# Nanobody design against ribosome-binding factor A

The target is ribosome-binding factor A from Chrysiogenaceae.

Target sequence: MSIRTEKVNSLVLQTLSQIIQKEIPLDYGLVNVNSVQTSGDLSMAKVYYGVLGSEDQVAMAIDYIDQHSRSLQHLLNQQLRHMKTVPKLRFIFDQGSEHSVRIARILDELKNKEED

Starting nanobody, numbered sequentially along the chain: QVQLQESGGGLVQAGGSLRLSCAASGRTSSTYDVGWFRQAPGKEREFVAAIKSNGGSTNYADSVKGRFTISRDNAKNTVYLQMNSLKPEDTAVYYCAAVVQYDDGKQYTYWGQGTQVTVSS

The predicted pose of the binder on its target:
Amino acid sequence: MSIRTEKVNSLVLQTLSQIIQKEIPLDYGLVNVNSVQTSGDLSMAKVYYGVLGSEDQVAMAIDYIDQHSRSLQHLLNQQLRHMKTVPKLRFIFDQGSEHSVRIARILDELKNKEED
Amino acid sequence: QVQLQESGGGLVQAGGSLRLSCAASGRTSSTYDVGWFRQAPGKEREFVAAIKSNGGSTNYADSVKGRFTISRDNAKNTVYLQMNSLKPEDTAVYYCAAVVQYDDGKQYTYWGQGTQVTVSS
Repeated sequence: MSIRTEKVNSLVLQTLSQIIQKEIPLDYGLVNVNSVQTSGDLSMAKVYYGVLGSEDQVAMAIDYIDQHSRSLQHLLNQQLRHMKTVPKLRFIFDQGSEHSVRIARILDELKNKEED
Repeated sequence: QVQLQESGGGLVQAGGSLRLSCAASGRTSSTYDVGWFRQAPGKEREFVAAIKSNGGSTNYADSVKGRFTISRDNAKNTVYLQMNSLKPEDTAVYYCAAVVQYDDGKQYTYWGQGTQVTVSS
């Protein structure tokens, strides 16, 4: 674990948490960023997040973040424009394995509706 | 560390009102969002209402829209749930939860211990 990646982790975490708090409607429950893990070359960052809400709200939040990941990336880039490199974000839902099957089914249903 | 304490629960007749409080103490110098959840015996915990620290936006479960109002008093670090037109199906233990962001950018979720609300017919 390098001091440079920890500084980037903290900056991305703080900035992205503020962006998410402002931009994601409460219809999706309470979204929180658990941790950020930036790659050694600072090109990519895994963003682990959780959601407090009903199972439907959790599924909708995961879908919303997936569909809006480029918008969230853009807002992060704008707030961190003083940096020479802002890592590309990869959002990863990190909340209890026992929810995964139910949430995966709900997400499949949402994707089928969008295609229709 | 942050401690959340719910209060204001009790026994009330159907049609009545209660005001729940969620008081935050400890290291609360950062912004935080608060949600109310409830759990009736034998049922899964369900979302009731939430309020953001920024912008003051709120959200409600369909089952409580128009009857419950969430609000906050940041000077007291307290979030309120005004519950009007109470029904027996509102009977549950009510919990508040907060997502707190600290100065180092880390977020933590805290839960209160719960307060019982019993609505008699």

All structures and binding changes here are computational predictions, and none has been confirmed by measurement.

## CDR1 and CDR2 near the target's Q21 and L26

Step 1 makes V34P in CDR1 and N54G in CDR2, and the predicted interface is less stable. The old side chains only graze target L30 and Q21, respectively, and the variant cannot be placed reliably. Proline restricts a backbone and glycine loosens it, so altered loop shape is a possible cause. The starting design remains the parent, the best design so far.

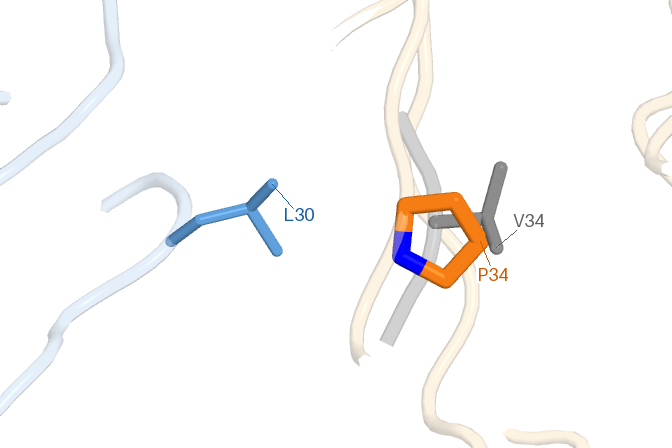
V34P beside target L30, with the old side chain gray, the new one orange and target residues blue. These views use one predicted model apiece and draw its polar contacts as dashes; some don't hold up in repeat predictions, and the text doesn't count them.

In step 2, the S57D and N59G variant is predicted to bind worse. Both sites are in CDR2, where S57 brushes target L26, while N59 rests against it and hydrogen-bonds to target D27. The variant has no dependable pose. Glycine cannot replace that side chain, and a new aspartate may be unwelcome near the acidic D27. Both swaps are dropped.

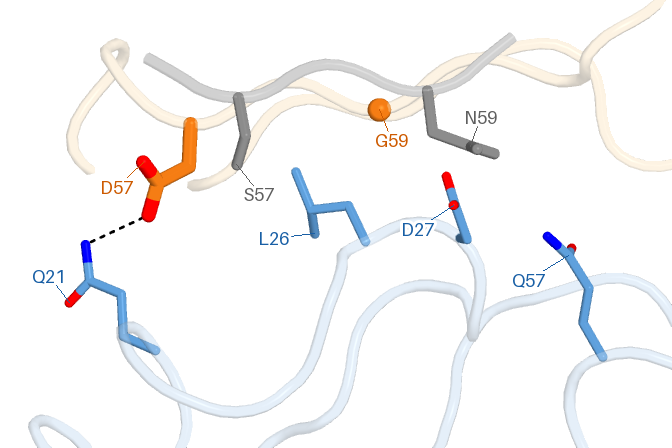
S57D and N59G with target Q21, L26, D27 and Q57.

Step 3 pairs S53D in CDR2 with D104S in CDR3, and binding is predicted to stay about the same. Position 53 trades a hydrogen bond to target Q21 for a faint contact, while position 104 shifts from grazing target S10 to grazing target Q14. That hydrogen bond appears dispensable, but the parent stays.

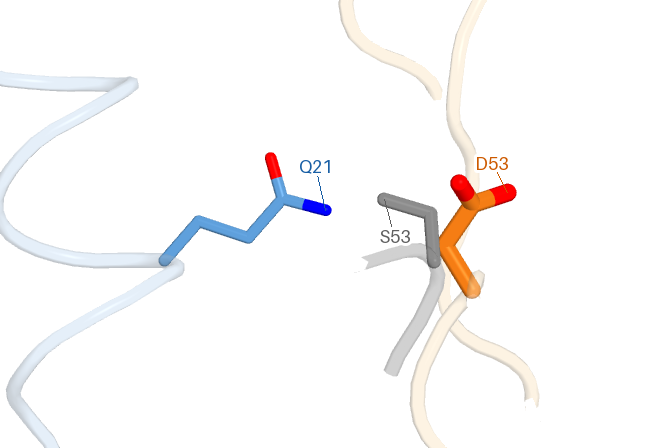
S53D beside target Q21.

What S57G and D103E produce in step 4 is essentially unaltered binding, as modelled. Before and after, CDR2 position 57 only skims target L26 and CDR3 position 103 only skims target Q14. Such peripheral sites seem to have little at stake, and neither swap is kept.

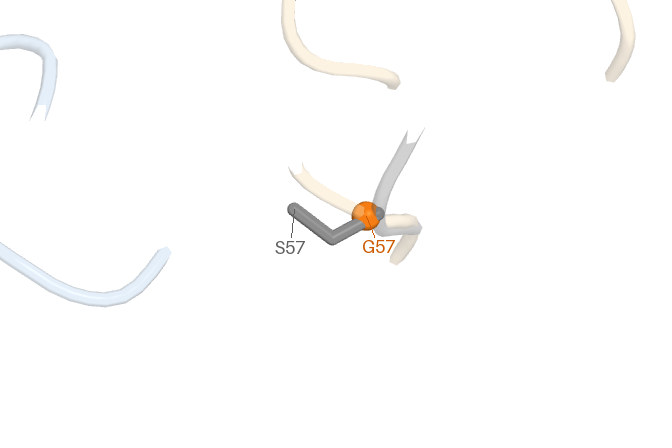
S57G, with the old binder superimposed on the new pose and no target residue near enough to draw.

## CDR3 and the target's strands

For Y32L and T109F in step 5, the computed call is far better. In CDR3, T109 reaches only target L52, whereas F109 spreads across target L30, V31, N32, G50, V51 and L52. A large aromatic ring suits this mostly nonpolar strand surface. Nearby, binder Q107 gains backbone hydrogen bonds with target N32 and V33, although a salt bridge from framework E44 to target R102 disappears.

In CDR1, the new L32 just reaches target Q21, where tyrosine made no steady contact. The ring at 109 is the likelier contributor, though the swaps are not separated. This variant becomes the parent.

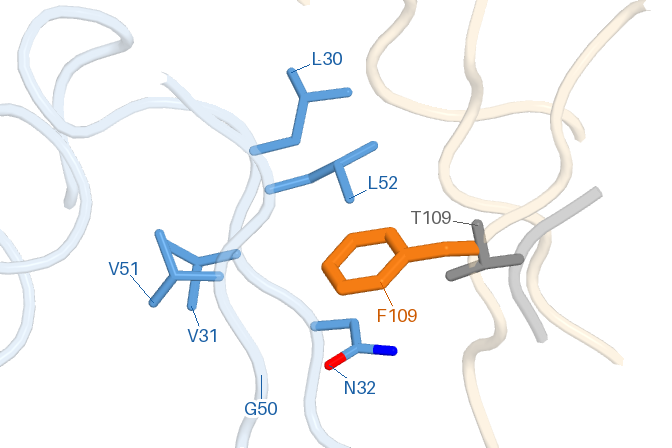
T109F against target L30, V31, N32, G50, V51 and L52.

Step 6 tries K106R and Q107L in CDR3; binding drops sharply, per the model. K106 lies against target L13, but R106 finds no steady partner here. Q107 hydrogen-bonds with target N32 and V33, using both its backbone and its side chain. L107 sits against target S17 and N32 without those bonds, which suggests that nonpolar contact is a poor substitute on this strand. The parent is unchanged.

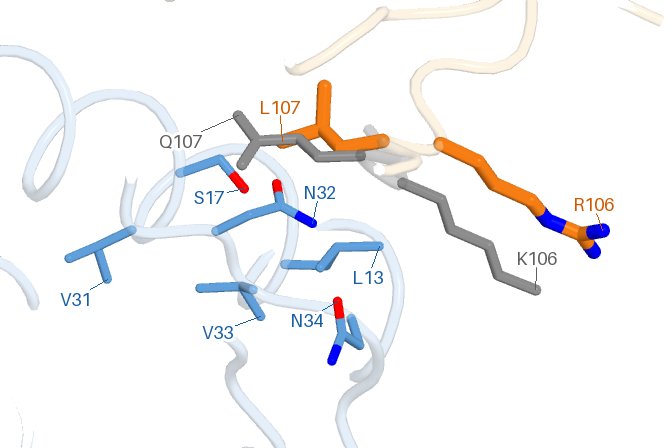
K106R and Q107L with target L13, S17, N32, V33 and N34.

## CDR2 and the flanks of CDR3

After K52T and Y108L in step 7, the predicted interface is far less stable. In CDR2, K52 hydrogen-bonds to the backbone of target Q21 and I24 and lies along target L26, while Y108 in CDR3 only grazes target N32. No reliable pose emerges for the variant. Threonine is probably too short to bridge those backbone groups, though Y108L may contribute too. Neither swap carries forward.

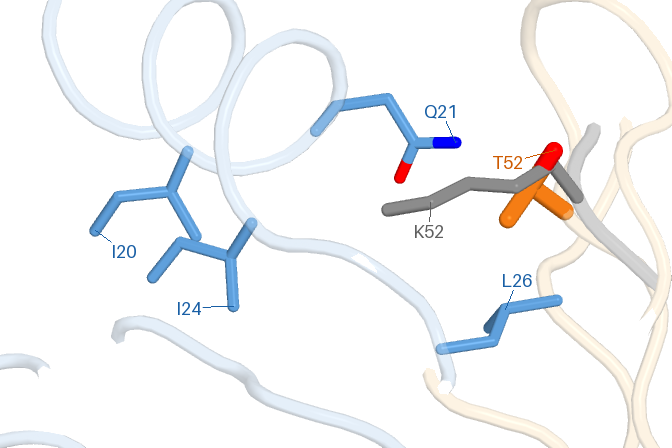
K52T, superimposed on the parent's pose, with target I20, Q21, I24 and L26.

In step 8, the K52R and K106R variant is predicted to bind better. R52 keeps the lysine's backbone hydrogen bonds and its contact with target L26, and also leans on target Q21. Arginine offers similar reach with a broader hydrogen-bonding head. R106 holds target L13 as lysine did, so Q107L looks the likelier problem in step 6.

Elsewhere, binder L32 settles against target Q21, binder S53 loses its bond to that residue, and framework R45 forms a salt bridge with target E98. The pair joins the parent.

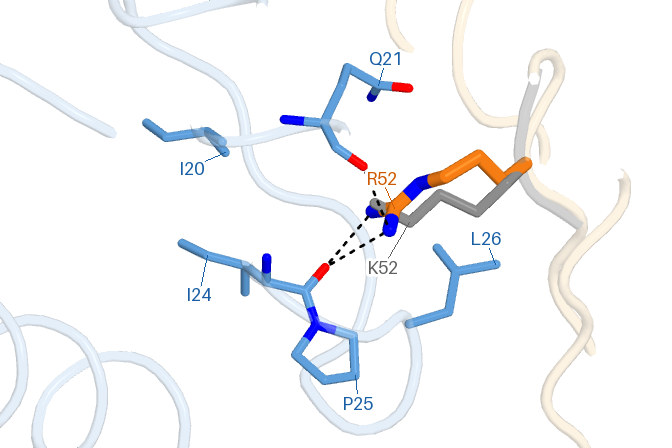
K52R with target I20, Q21, I24, P25 and L26.

Step 9 places A97F and Y110W at the two ends of CDR3, and binding is predicted to weaken greatly. A97 lightly touches target L30 and L52, and Y110 lightly touches target V101. The variant cannot be positioned with confidence, so crowding by the larger rings is only a guess. The parent stays.

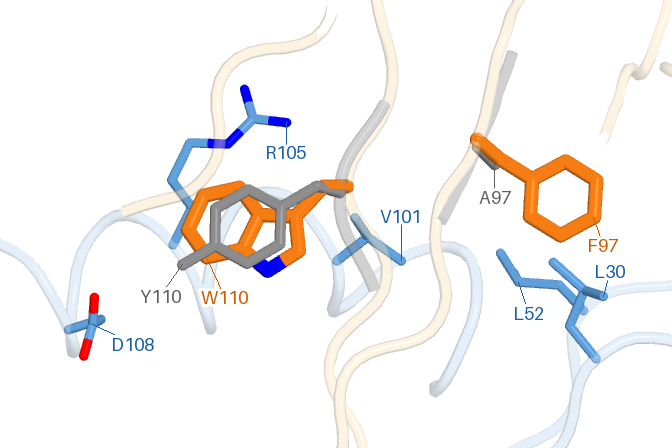
A97F and Y110W, superimposed on the parent's pose, with target L30, L52, V101, R105 and D108.

What Y102E and D103S produce in step 10 is tighter predicted binding. CDR3 position 102 has no steady target contact before or after, and position 103 loses a backbone hydrogen bond to target Q14. Binder R106 gains contact with target N34, but the R45 salt bridge goes, as does a bond from binder G105 to target S17. The contacts do not explain the improvement. Both swaps are carried forward.

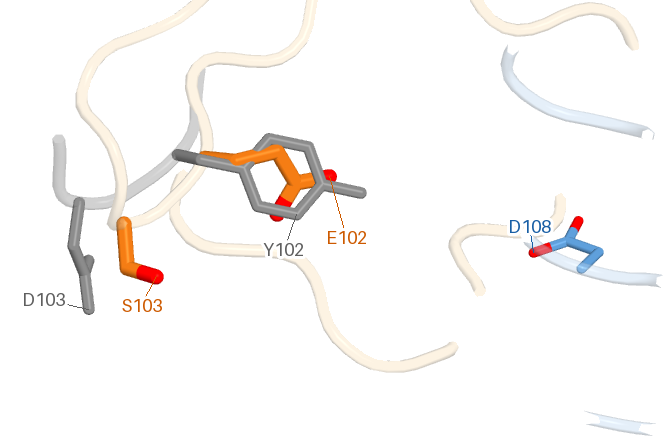
Y102E and D103S, shown with target D108.

## CDR3 between the target's S17 and L52

For Q101L and Q107L in step 11, the computed call is far worse. In the parent, both glutamines hydrogen-bond to target S17, and Q107 also bonds to target N32 and V33. L101 makes no steady contact, and L107 merely rests on target N32 and N34. The pose shifts, and binder F109 loses target L30. Removing these polar anchors plausibly lets the loop slip, and the variant is dropped.

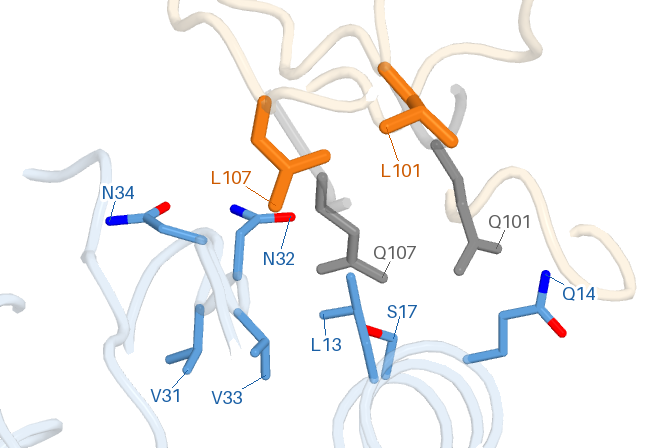
Q101L and Q107L with target L13, Q14, S17, N32, V33 and N34.

Step 12 tries G105I and F109T; modelled binding falls steeply. I105 gains a contact with target S10, where glycine only skimmed target L13. T109 retreats to target L52 alone, giving up the ring's broad footprint, which in the parent extends to target S97. This mirrors step 5 and supports a role for phenylalanine, though the lost glycine may also matter. The parent stays.

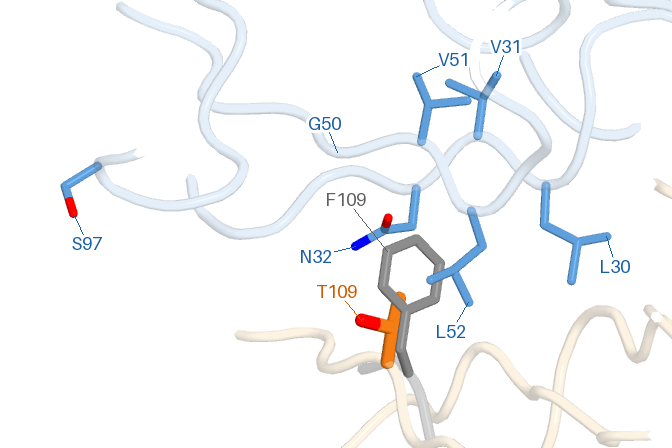
F109T with target L30, V31, N32, G50, V51, L52 and S97.

After N54S and Q107L in step 13, the predicted interface is less stable. CDR2 position 54 has no steady target contact in either form. This time L107 keeps the hydrogen bonds made by its own backbone and nestles against target S17, Q21, N32 and V33. It cannot make glutamine's side-chain bonds to S17 and V33, and binder D33 loses its bond to target Q21. The surviving backbone pairing may explain why this loss is milder than in step 11. Neither swap is kept.

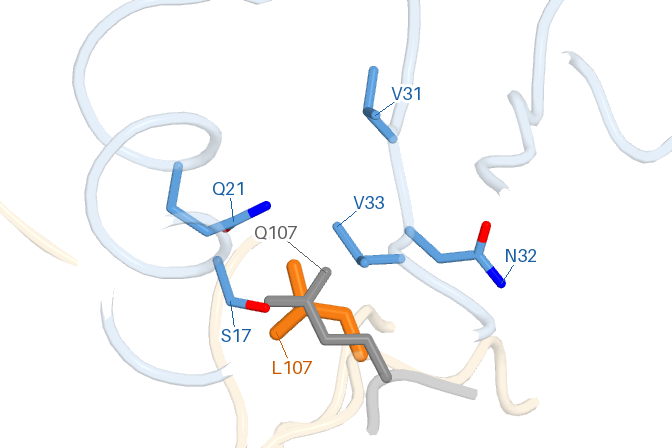
Q107L with target S17, Q21, V31, N32 and V33.

In step 14, the T31L and Q107L variant is predicted to bind far worse. CDR1 position 31 makes no steady contact either way. L107 loses all of glutamine's hydrogen bonds and only brushes target S17, so position 107 is the more likely source of the drop. The parent is retained.

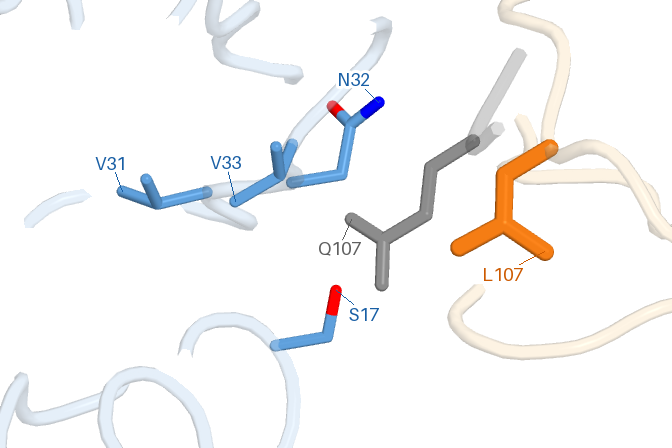
Q107L with target S17, V31, N32 and V33.

Step 15 combines V100M with Q107L in CDR3, and binding is predicted to weaken greatly. Neither valine nor methionine at 100 engages the target, and L107 makes only glancing contacts with target S17, N32, V33 and N34. Q107L is never tested alone, but its loss with every partner points to a need for the glutamine's amide. The parent again stays.

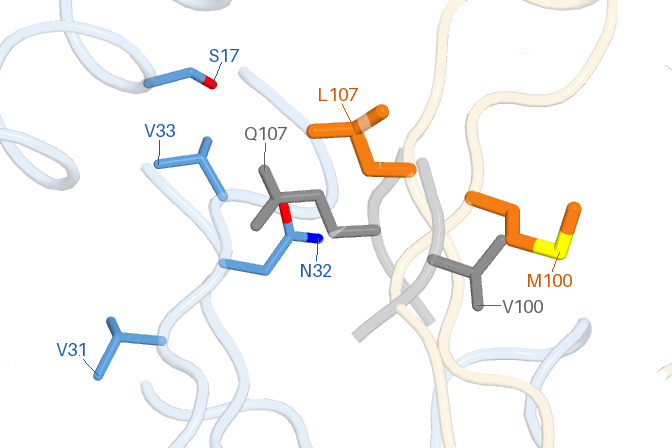
V100M and Q107L with target S17, V31, N32 and V33.

## The target's Q21 and L30 region

What L32I and V34Y produce in step 16 is about the same predicted binding. In CDR1, I32 rests on target Q21 as leucine does, and Y34 grazes target L30 as valine does. Binder D33 loses its hydrogen bond to target Q21 with no evident cost. The extra bulk at 34 adds no real contact, and the swaps are not adopted.

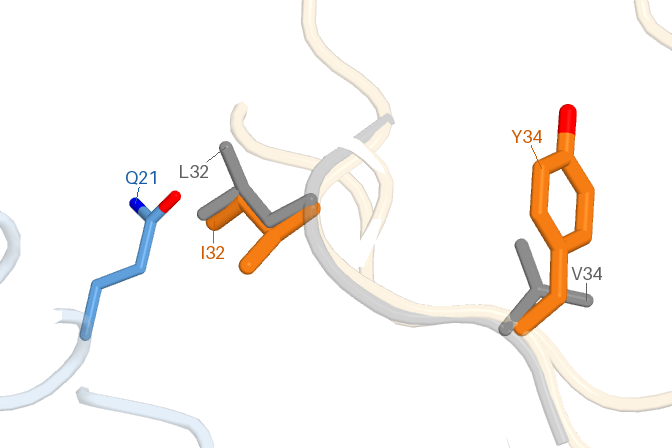
L32I and V34Y with target Q21.

For D33S and F109Y in step 17, the computed call is far worse. In CDR1, D33 hydrogen-bonds to target Q21 and touches target L26, whereas S33 only skims target Q21 and L30. Y109 forms hydrogen bonds to target N32 and the backbone of target V51, but of phenylalanine's close packing it keeps only target L52. Binder Q107 also loses its own backbone's bonds to the strand. Accommodating the hydroxyl may displace the ring and its neighbor, though D33S could share the blame. The parent stands.

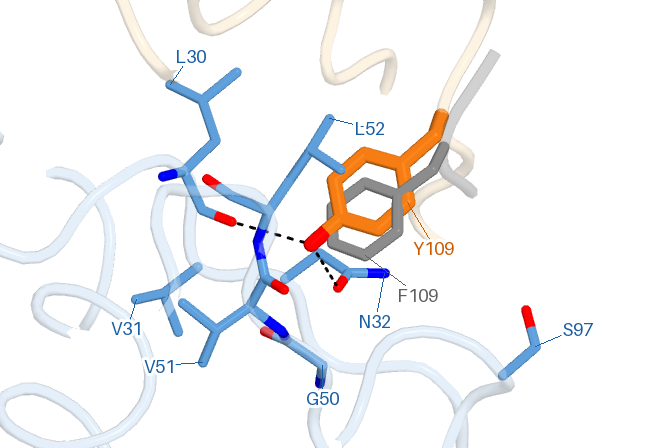
F109Y with target L30, V31, N32, G50, V51, L52 and S97.

## The resulting nanobody

The best design overall is the step 10 variant, which carries Y32L, K52R, Y102E, D103S, K106R and T109F. It is predicted to bind far better than the start, with a confidently modelled interface.

Final sequence: QVQLQESGGGLVQAGGSLRLSCAASGRTSSTLDVGWFRQAPGKEREFVAAIRSNGGSTNYADSVKGRFTISRDNAKNTVYLQMNSLKPEDTAVYYCAAVVQESDGRQYFYWGQGTQVTVSS

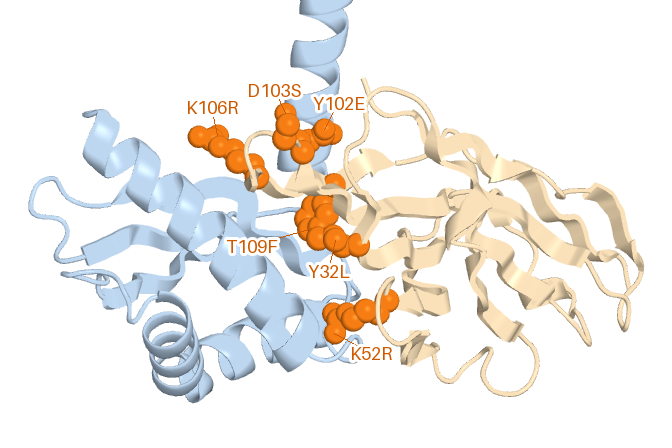
The final complex, with the target pale blue, the binder pale orange and the changed side chains as orange spheres.

## What this target wants

The predictions favor a nonpolar aromatic ring at binder position 109, covering the target strands around L30 and L52, with framework F37 and W111 also meeting target L52. Beside it they favor glutamine at 107, bonding to target S17 and the N32–V33 strand. Binder Q101 adds a bond to target S17, and a long basic residue at 106 lies against target L13.

At binder position 52, they favor a long hydrogen-bond donor that reaches the backbone of target Q21 and I24, with arginine in the best design. Nearby, binder L32 and D33 meet target Q21, and binder N59 meets target L26 and D27.

The swaps to avoid, all judged in pairs, are leucine at binder 107, threonine or tyrosine at 109, and short side chains at 52 or 59. Proline at 34 and larger rings at 97 and 110 also appear only in variants predicted to bind worse.